# A nanobody against a bacterial DUF86 domain-containing protein

The target is a bacterial DUF86 domain-containing protein.

Target sequence: MVKHSLLTAKMMMAEEFIGRVREKLPASFATFETDRDLQDLVLFNLIQAIQTCVDIAAHIISDERMGAAGSMNEFFYRLQEKGVITVDLTQRLVKAVGFRNVCVHGYLDLDFNVAYQAAATGITDLEDFLAAVVRRYLS

Starting nanobody, numbered sequentially along the chain: EVQLVESGGGQVETGGSLRLSCQASGSLLSIYRIAWFRQRPGKEREFVATIIIVLGRTTYGSSVKGRFTISRDNAKSTVYLQMNSLKPEDTAVYYCYARLEGVSSWGQGTQVTVSS

Folding the sequences together gives this model.
């Protein structure tokens, strides 16, 4: 059984990072493209937001005893299997994990147009995940 | 789909205050996040403020931080935007936004005009 106070604390952490992305992401790619400090600030917070959502998924799987999982993607597939998140949302979250991995392993070669689009749309995907968690476990 | 109705717009002098209201259909508790956006003439919509309903967590755009406050009244199914120390550059149509079960909903917008 998932404890509400611990789940809420993890969600607050996720929303802290998401809020920073929302605050700092400029309205246009042109602004983002030319400001290295802004790129770093936005992408750091996006990566942390994704990781925190993975941590939330792992926590739910452990507390609900949904079985062992060996990868970040597997956590989301298990939640899909149990009906917590839809197939469509799962695919969007798996893409977010893929983007996070690209940032970790190849940051200096990152395509910043792709990164801008990931930041612009990715926080919606993460908040859809958090909303599904609220609906299932905090309602 | 949630329906959103903004109100409280109007004309005010520089340095003045206004409070916008966004009334949502149904219970606010079924909605994860409500936000305010604004659109100045000839500009793209820009983020103003947001509140995560279950958490009470708020986030503000840098141009309004410290001057605007977003809050909620669950009993009235309403989210407010208190706008203080208004400037002419705050002149815009203000839109309420919500996302529920993967569907985005926008209100009709309310005009705020700040005169010098």

All structures here are computed, and every effect on binding is a prediction drawn from those models, not a measurement.

## Contacts around target Glu15 and Asp128

The first mutant of the starting nanobody, which serves as the parent, is Arg57Gln+Arg99Lys. In CDR2, Arg57 lies against target Met12 and Glu15 and forms a salt bridge with target Glu16; in CDR3, Arg99 rests on target Thr124 and pairs with target Asp128. Predicted binding is reduced. Gln57 makes only a hydrogen bond to the backbone of target Met12, while Lys99 keeps the salt bridge but loses the packing. Both side chains cover less of the target, which may account for the loss.

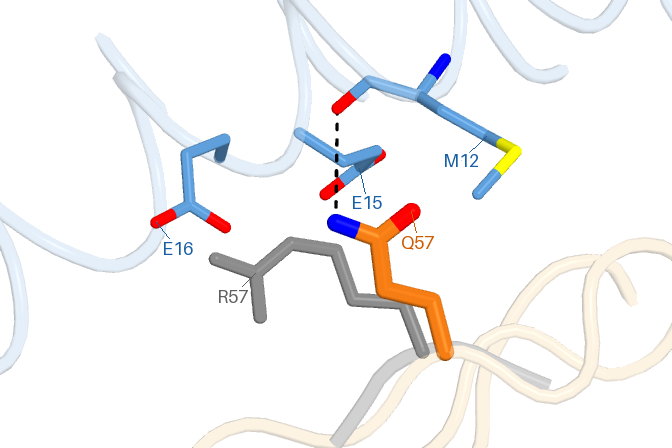
Arg57Gln beside target Met12, Glu15 and Glu16, with the old side chain gray, the new one orange and target residues blue. Each close-up shows one of several predicted models, with close polar atoms joined by dashes; the description keeps to bonds found in a majority of the models.

Tyr32Phe+Arg33Glu alters two neighbors in CDR1. Tyr32 touches target Met11, Glu15, Glu127, Leu130, Ala131 and Val134 and hydrogen-bonds to Glu15, while Arg33 forms a salt bridge with target Glu127 near target Arg22. The predicted effect is strongly negative, and no reliable complex emerges. Phenylalanine lacks the hydrogen-bonding hydroxyl, and glutamate would face an acidic partner, so either could be responsible.

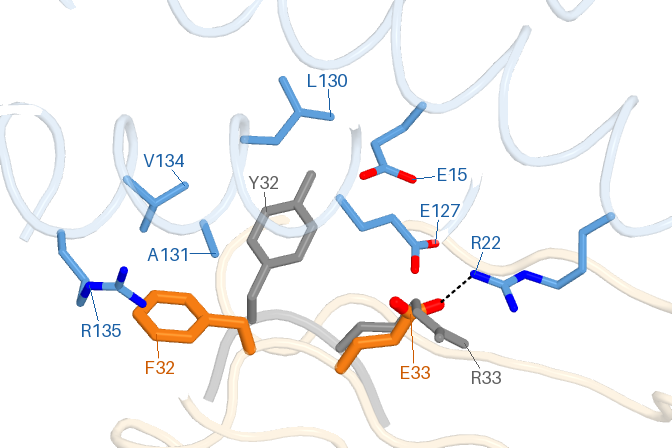
Tyr32Phe+Arg33Glu with target Glu15, Arg22, Glu127 and Val134.

In Leu55Tyr+Arg99Lys, the CDR2 leucine that lies on target Met11, Met12 and Glu15 is replaced along with the arginine paired with target Asp128. Predicted binding is greatly reduced, and the nanobody cannot be placed with confidence. Since Lys99 still allowed a defined complex in the first mutant, the bulky ring at 55 may be hard to accommodate.

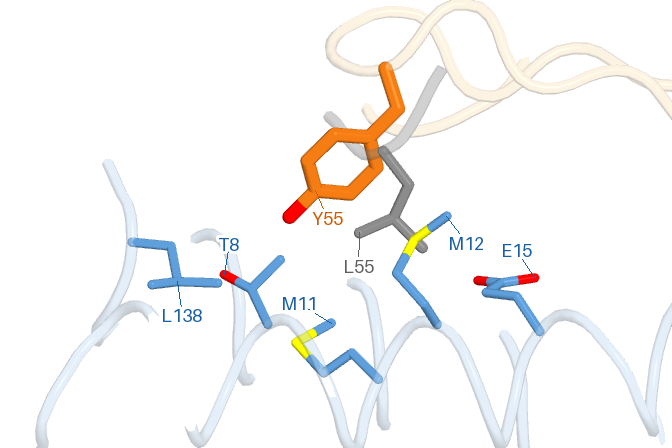
Leu55Tyr near target Met11, Met12 and Glu15.

Thr59Gln+Arg99Lys combines the same lysine with a replacement of Thr59, which sits against target Gly19. Here the predicted effect is negative and large. Gln59 keeps that contact and adds a hydrogen bond to target Arg22, and Lys99 again holds its salt bridge without the packing. The added bond evidently does not compensate, though the contacts do not explain so steep a decline.

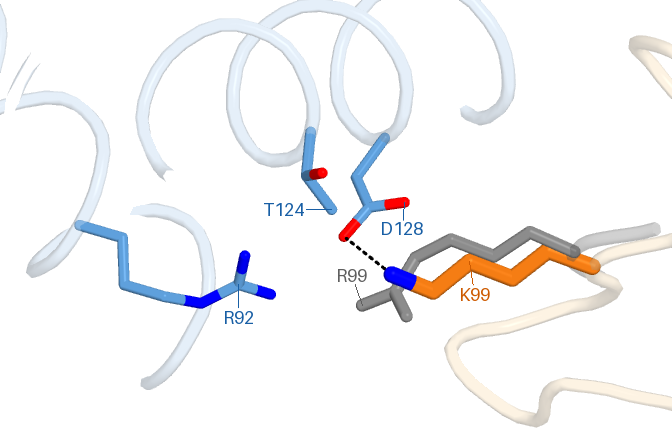
Arg99Lys with target Arg92, Thr124 and Asp128.

Tyr32Phe+Val54Trp changes the tyrosine bonded to target Glu15 and a CDR2 valine that touches target Val134. Predicted binding is sharply reduced, with no dependable binding mode. Both mutants containing Phe32 behave this way, which suggests that the hydroxyl matters, but a tryptophan in a space occupied by valine could be disruptive by itself.

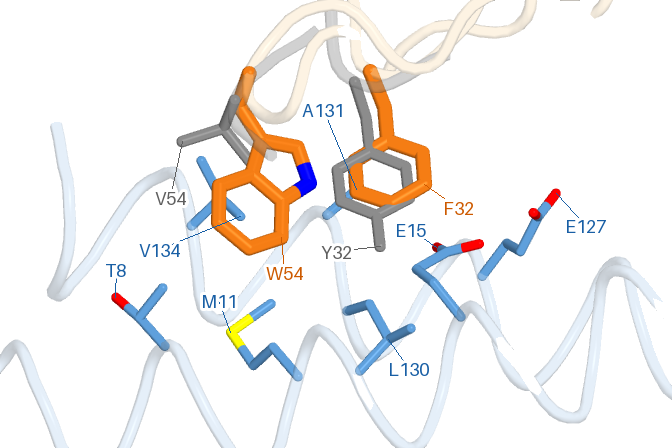
Tyr32Phe+Val54Trp among target Met11, Glu15, Leu130 and Val134.

Leu55Val+Thr59Lys shortens the side chain on target Met11, Met12 and Glu15 and lengthens the one over target Gly19. The result is a large reduction in predicted binding. Val55 only grazes target Thr8, and Lys59 forms a salt bridge with target Glu16. Nanobody Tyr32 loses target Met11 and Glu127, and framework Phe47 loses target Arg22. The new ion pair seems a poor exchange for this scattered loss of packing.

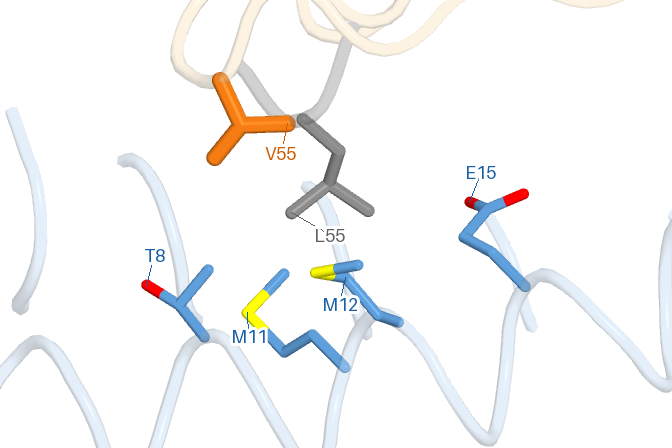
Leu55Val beside target Thr8, Met11, Met12 and Glu15.

## The side facing target Glu127, Asp128 and Arg135

Glu101Lys+Gly102Pro replaces two CDR3 residues that only brush target Arg135 and Asp128, respectively. The predicted effect is strongly negative, leaving the orientation of the nanobody uncertain. Lysine could be repelled by the target arginine, and proline could forbid a backbone shape that glycine allows.

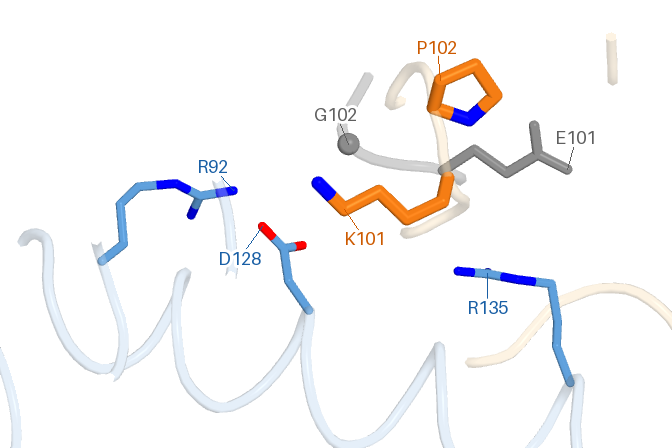
Glu101Lys+Gly102Pro near target Arg92, Asp128 and Arg135.

Tyr32Trp+Arg33Tyr enlarges the ring lying between target Glu15 and Val134 and replaces the partner of target Glu127. Predicted binding is again much reduced, and no convincing complex forms. Tryptophan may not fit the tyrosine's site, and a neutral residue at 33 cannot make a salt bridge.

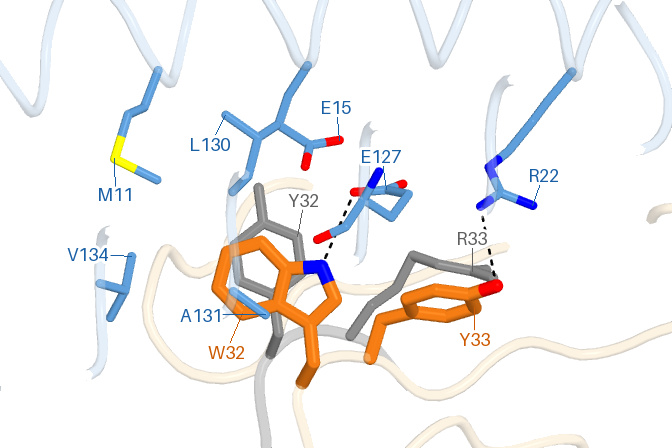
Tyr32Trp+Arg33Tyr with target Glu15, Arg22, Glu127 and Leu130.

Arg99Val+Gly102Asn changes the arginine that pairs with target Asp128 and the glycine at the edge of that same aspartate. The predicted effect is heavily negative, with no trustworthy placement. Valine has neither the reach nor the charge to engage the aspartate, although losing the flexible glycine may also contribute.

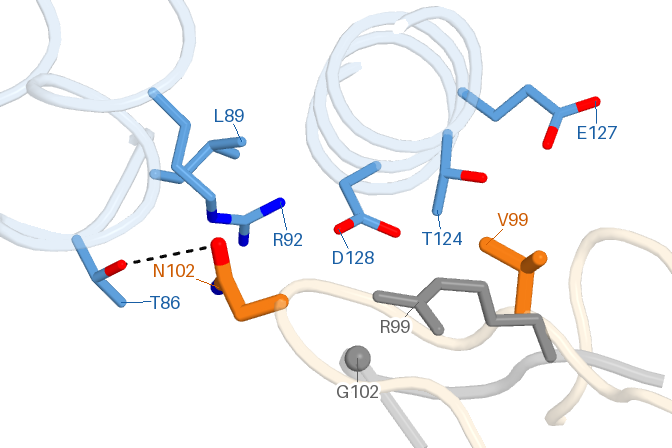
Arg99Val+Gly102Asn near target Arg92, Thr124 and Asp128.

Arg33Lys+Leu55Pro keeps a positive charge opposite target Glu127 and exchanges the leucine on target Met11, Met12 and Glu15. Predicted binding is greatly reduced. Lys33 bridges target Glu15 and Glu127 and remains close to the like-charged target Arg22, while Pro55 touches only target Met12. Nanobody Tyr32 and Arg57 each lose some packing. Proline may distort CDR2, or lysine may substitute poorly for arginine despite its salt bridges.

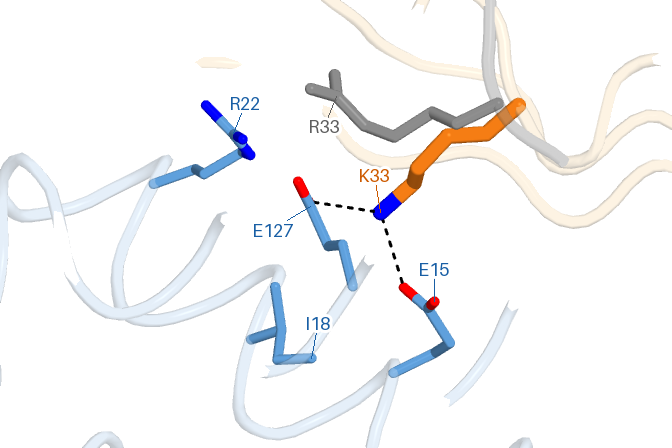
Arg33Lys among target Glu15, Ile18, Arg22 and Glu127.

## CDR2 between target Met12 and Val134

Thr50His+Val54Ile replaces a threonine that scarcely reaches target Arg22 and the valine on target Val134. Predicted binding is improved, and this mutant becomes the parent. His50 stays marginal and Ile54 keeps the valine's contact; elsewhere, nanobody Glu101 settles against target Arg135 and Phe47 leaves target Arg22. One extra methylene may fill the nonpolar site better, but the contacts single out neither replacement.

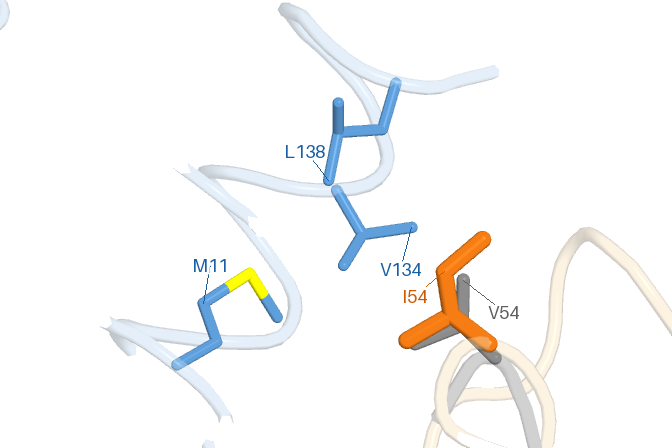
Val54Ile with target Met11, Val134 and Leu138.

On this new parent, Ile54Leu+Arg57Phe changes the branching of the residue on target Val134 and replaces the arginine that lies along target Met12 and Glu15 and pairs with Glu16. The predicted effect is negative. Leu54 retains its contact, and Phe57 covers the same three target residues without a salt bridge. Nanobody Phe47 regains target Arg22, but Tyr32 and Leu55 both lose target Met11. A rigid ring beside two glutamates, or the altered branching, may seat the loop less well.

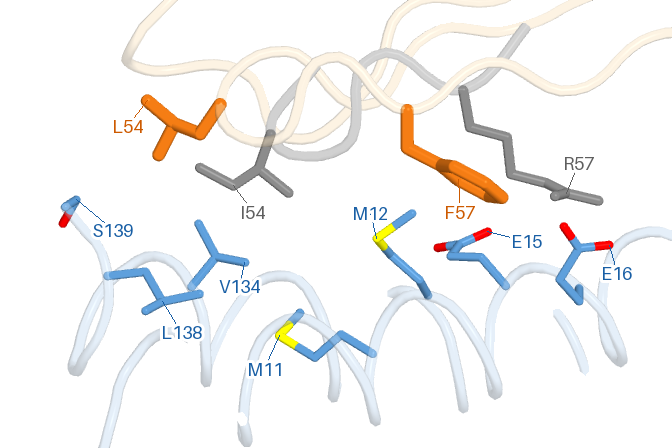
Ile54Leu+Arg57Phe near target Met11, Met12, Glu16 and Val134.

Leu55Lys+Arg57Ala replaces both CDR2 residues that lie on target Met12 and Glu15, including the partner of target Glu16. The predicted effect is positive, and the mutant is carried forward as the parent. Lys55 makes no lasting contact, Ala57 just brushes target Met12, and the nanobody shifts. Its Arg33 now bridges target Glu15 as well as Glu127 and is clear of target Arg22, which Phe47 touches again. Ile54 moves onto target Met11 and Met12, while Tyr32 gives up some packing. Vacating the two sites together probably permits a better overall seat, so their original contacts appear dispensable.

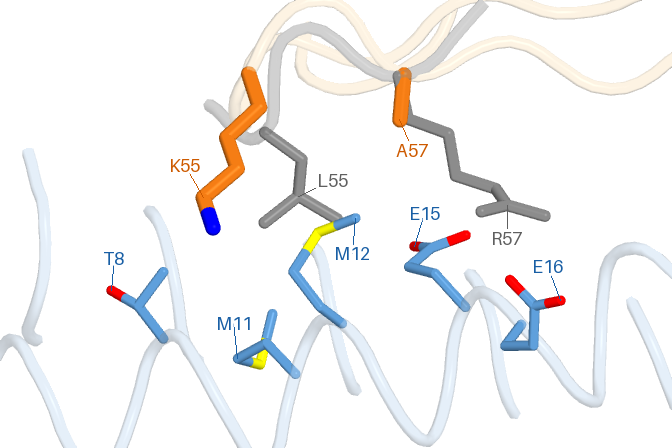
Leu55Lys+Arg57Ala beside target Met11, Met12, Glu15 and Glu16.

## The CDR3 rim and the acidic patch

Ile54Val+Glu101Arg trims the side chain now on target Met11 and Met12 and reverses the charge that lightly touches target Arg135. Predicted binding is severely reduced, and the models yield no credible complex. Valine was tolerated in the starting design but may be too short after the shift. As with Lys101, repulsion from target Arg135 is also plausible.

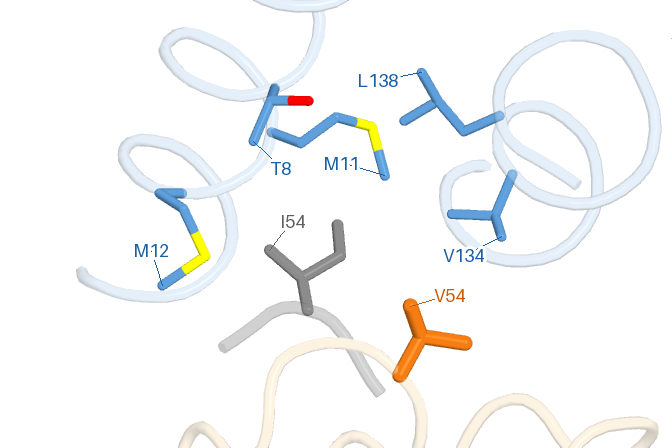
Ile54Val laid onto the parent's pose, with target Met11, Met12 and Val134.

Arg33Leu+Gly102Arg replaces the arginine between target Glu15 and Glu127 and the glycine near target Asp128. Predicted binding is reduced. The nanobody docks differently, with Leu33 on target Leu138 and Arg102 paired with target Asp128. Losing the charge between the two glutamates may release the earlier arrangement, and the new contacts apparently do not make up for it.

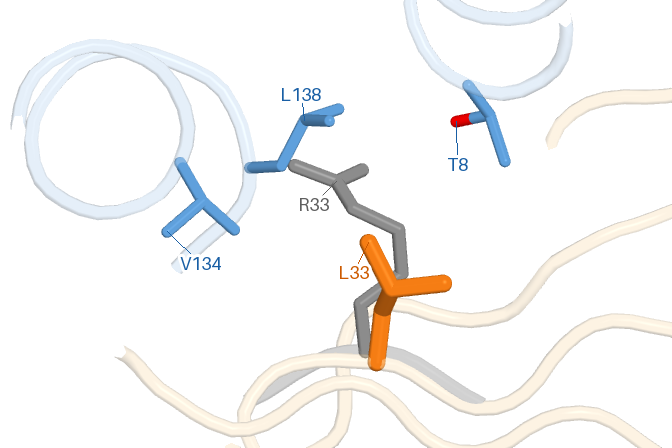
Arg33Leu with the parent laid onto the new pose, near target Thr8, Val134 and Leu138.

Arg33Lys+Gly102Ser makes milder replacements at the same two sites, opposite target Glu15 and Glu127 and beside target Asp128. The predicted effect is strongly negative, and no well-defined complex results. Lysine keeps the charge but lacks arginine's broad hydrogen-bonding group, and serine may restrict the CDR3 backbone; the two effects cannot be separated.

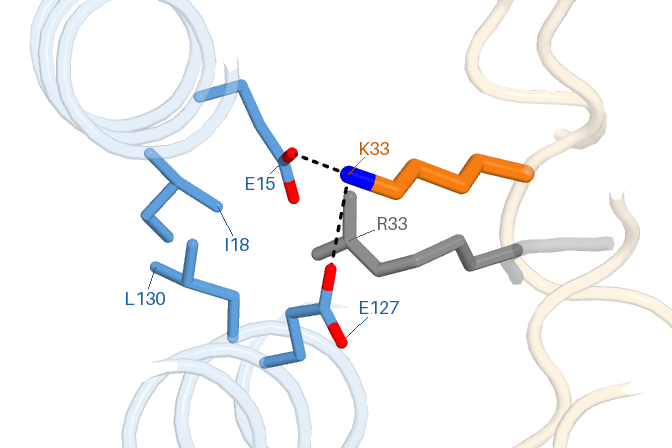
Arg33Lys with target Glu15, Ile18, Glu127 and Leu130.

## The interface as a whole

The best design carries Thr50His+Val54Ile+Leu55Lys+Arg57Ala. Its predicted binding is greatly improved over the start, and its interface is modelled with confidence.

Final sequence: EVQLVESGGGQVETGGSLRLSCQASGSLLSIYRIAWFRQRPGKEREFVAHIIIIKGATTYGSSVKGRFTISRDNAKSTVYLQMNSLKPEDTAVYYCYARLEGVSSWGQGTQVTVSS

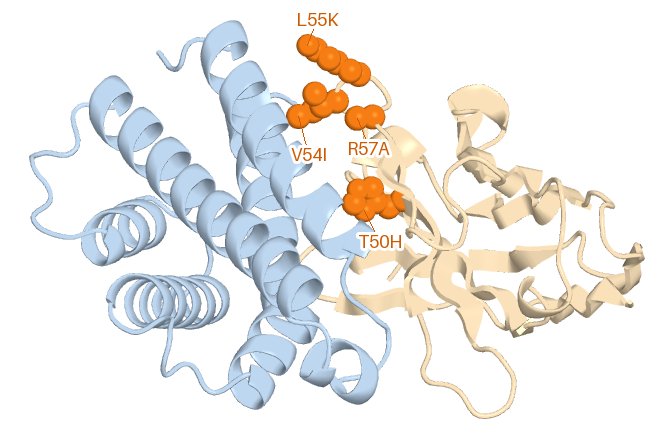
The final complex, with the target pale blue, the nanobody pale orange and the side chains that differ from the start as orange spheres.

The predictions favor a binder that meets the target's helical face with an aromatic ring and well-placed positive charges. Nanobody Tyr32 supplies a hydroxyl for target Glu15 and a ring for target Leu130, Ala131 and Val134. Arginine is favored at 33, between target Glu15 and Glu127, and at 99, against target Thr124 and Asp128. Ile54 provides a medium-sized nonpolar group for target Met11 and Met12. Supporting contacts come from Ile52 on target Glu15, the small Thr59 on target Gly19, Phe47 on target Arg22, and Ser62 and Lys65 on target Glu23. Positions 55 and 57 need not grip the target, and do best as the lysine and alanine pair, with His50 also present.

Because replacements always came in pairs, the cautions are inferences. The predictions argue against altering Tyr32, replacing Arg33 or Arg99 even with lysine, placing aromatic rings at 54, 55 or 57, lengthening Thr59, putting a positive charge at 101, or giving up Gly102. They favor a well-seated nanobody over any single added salt bridge.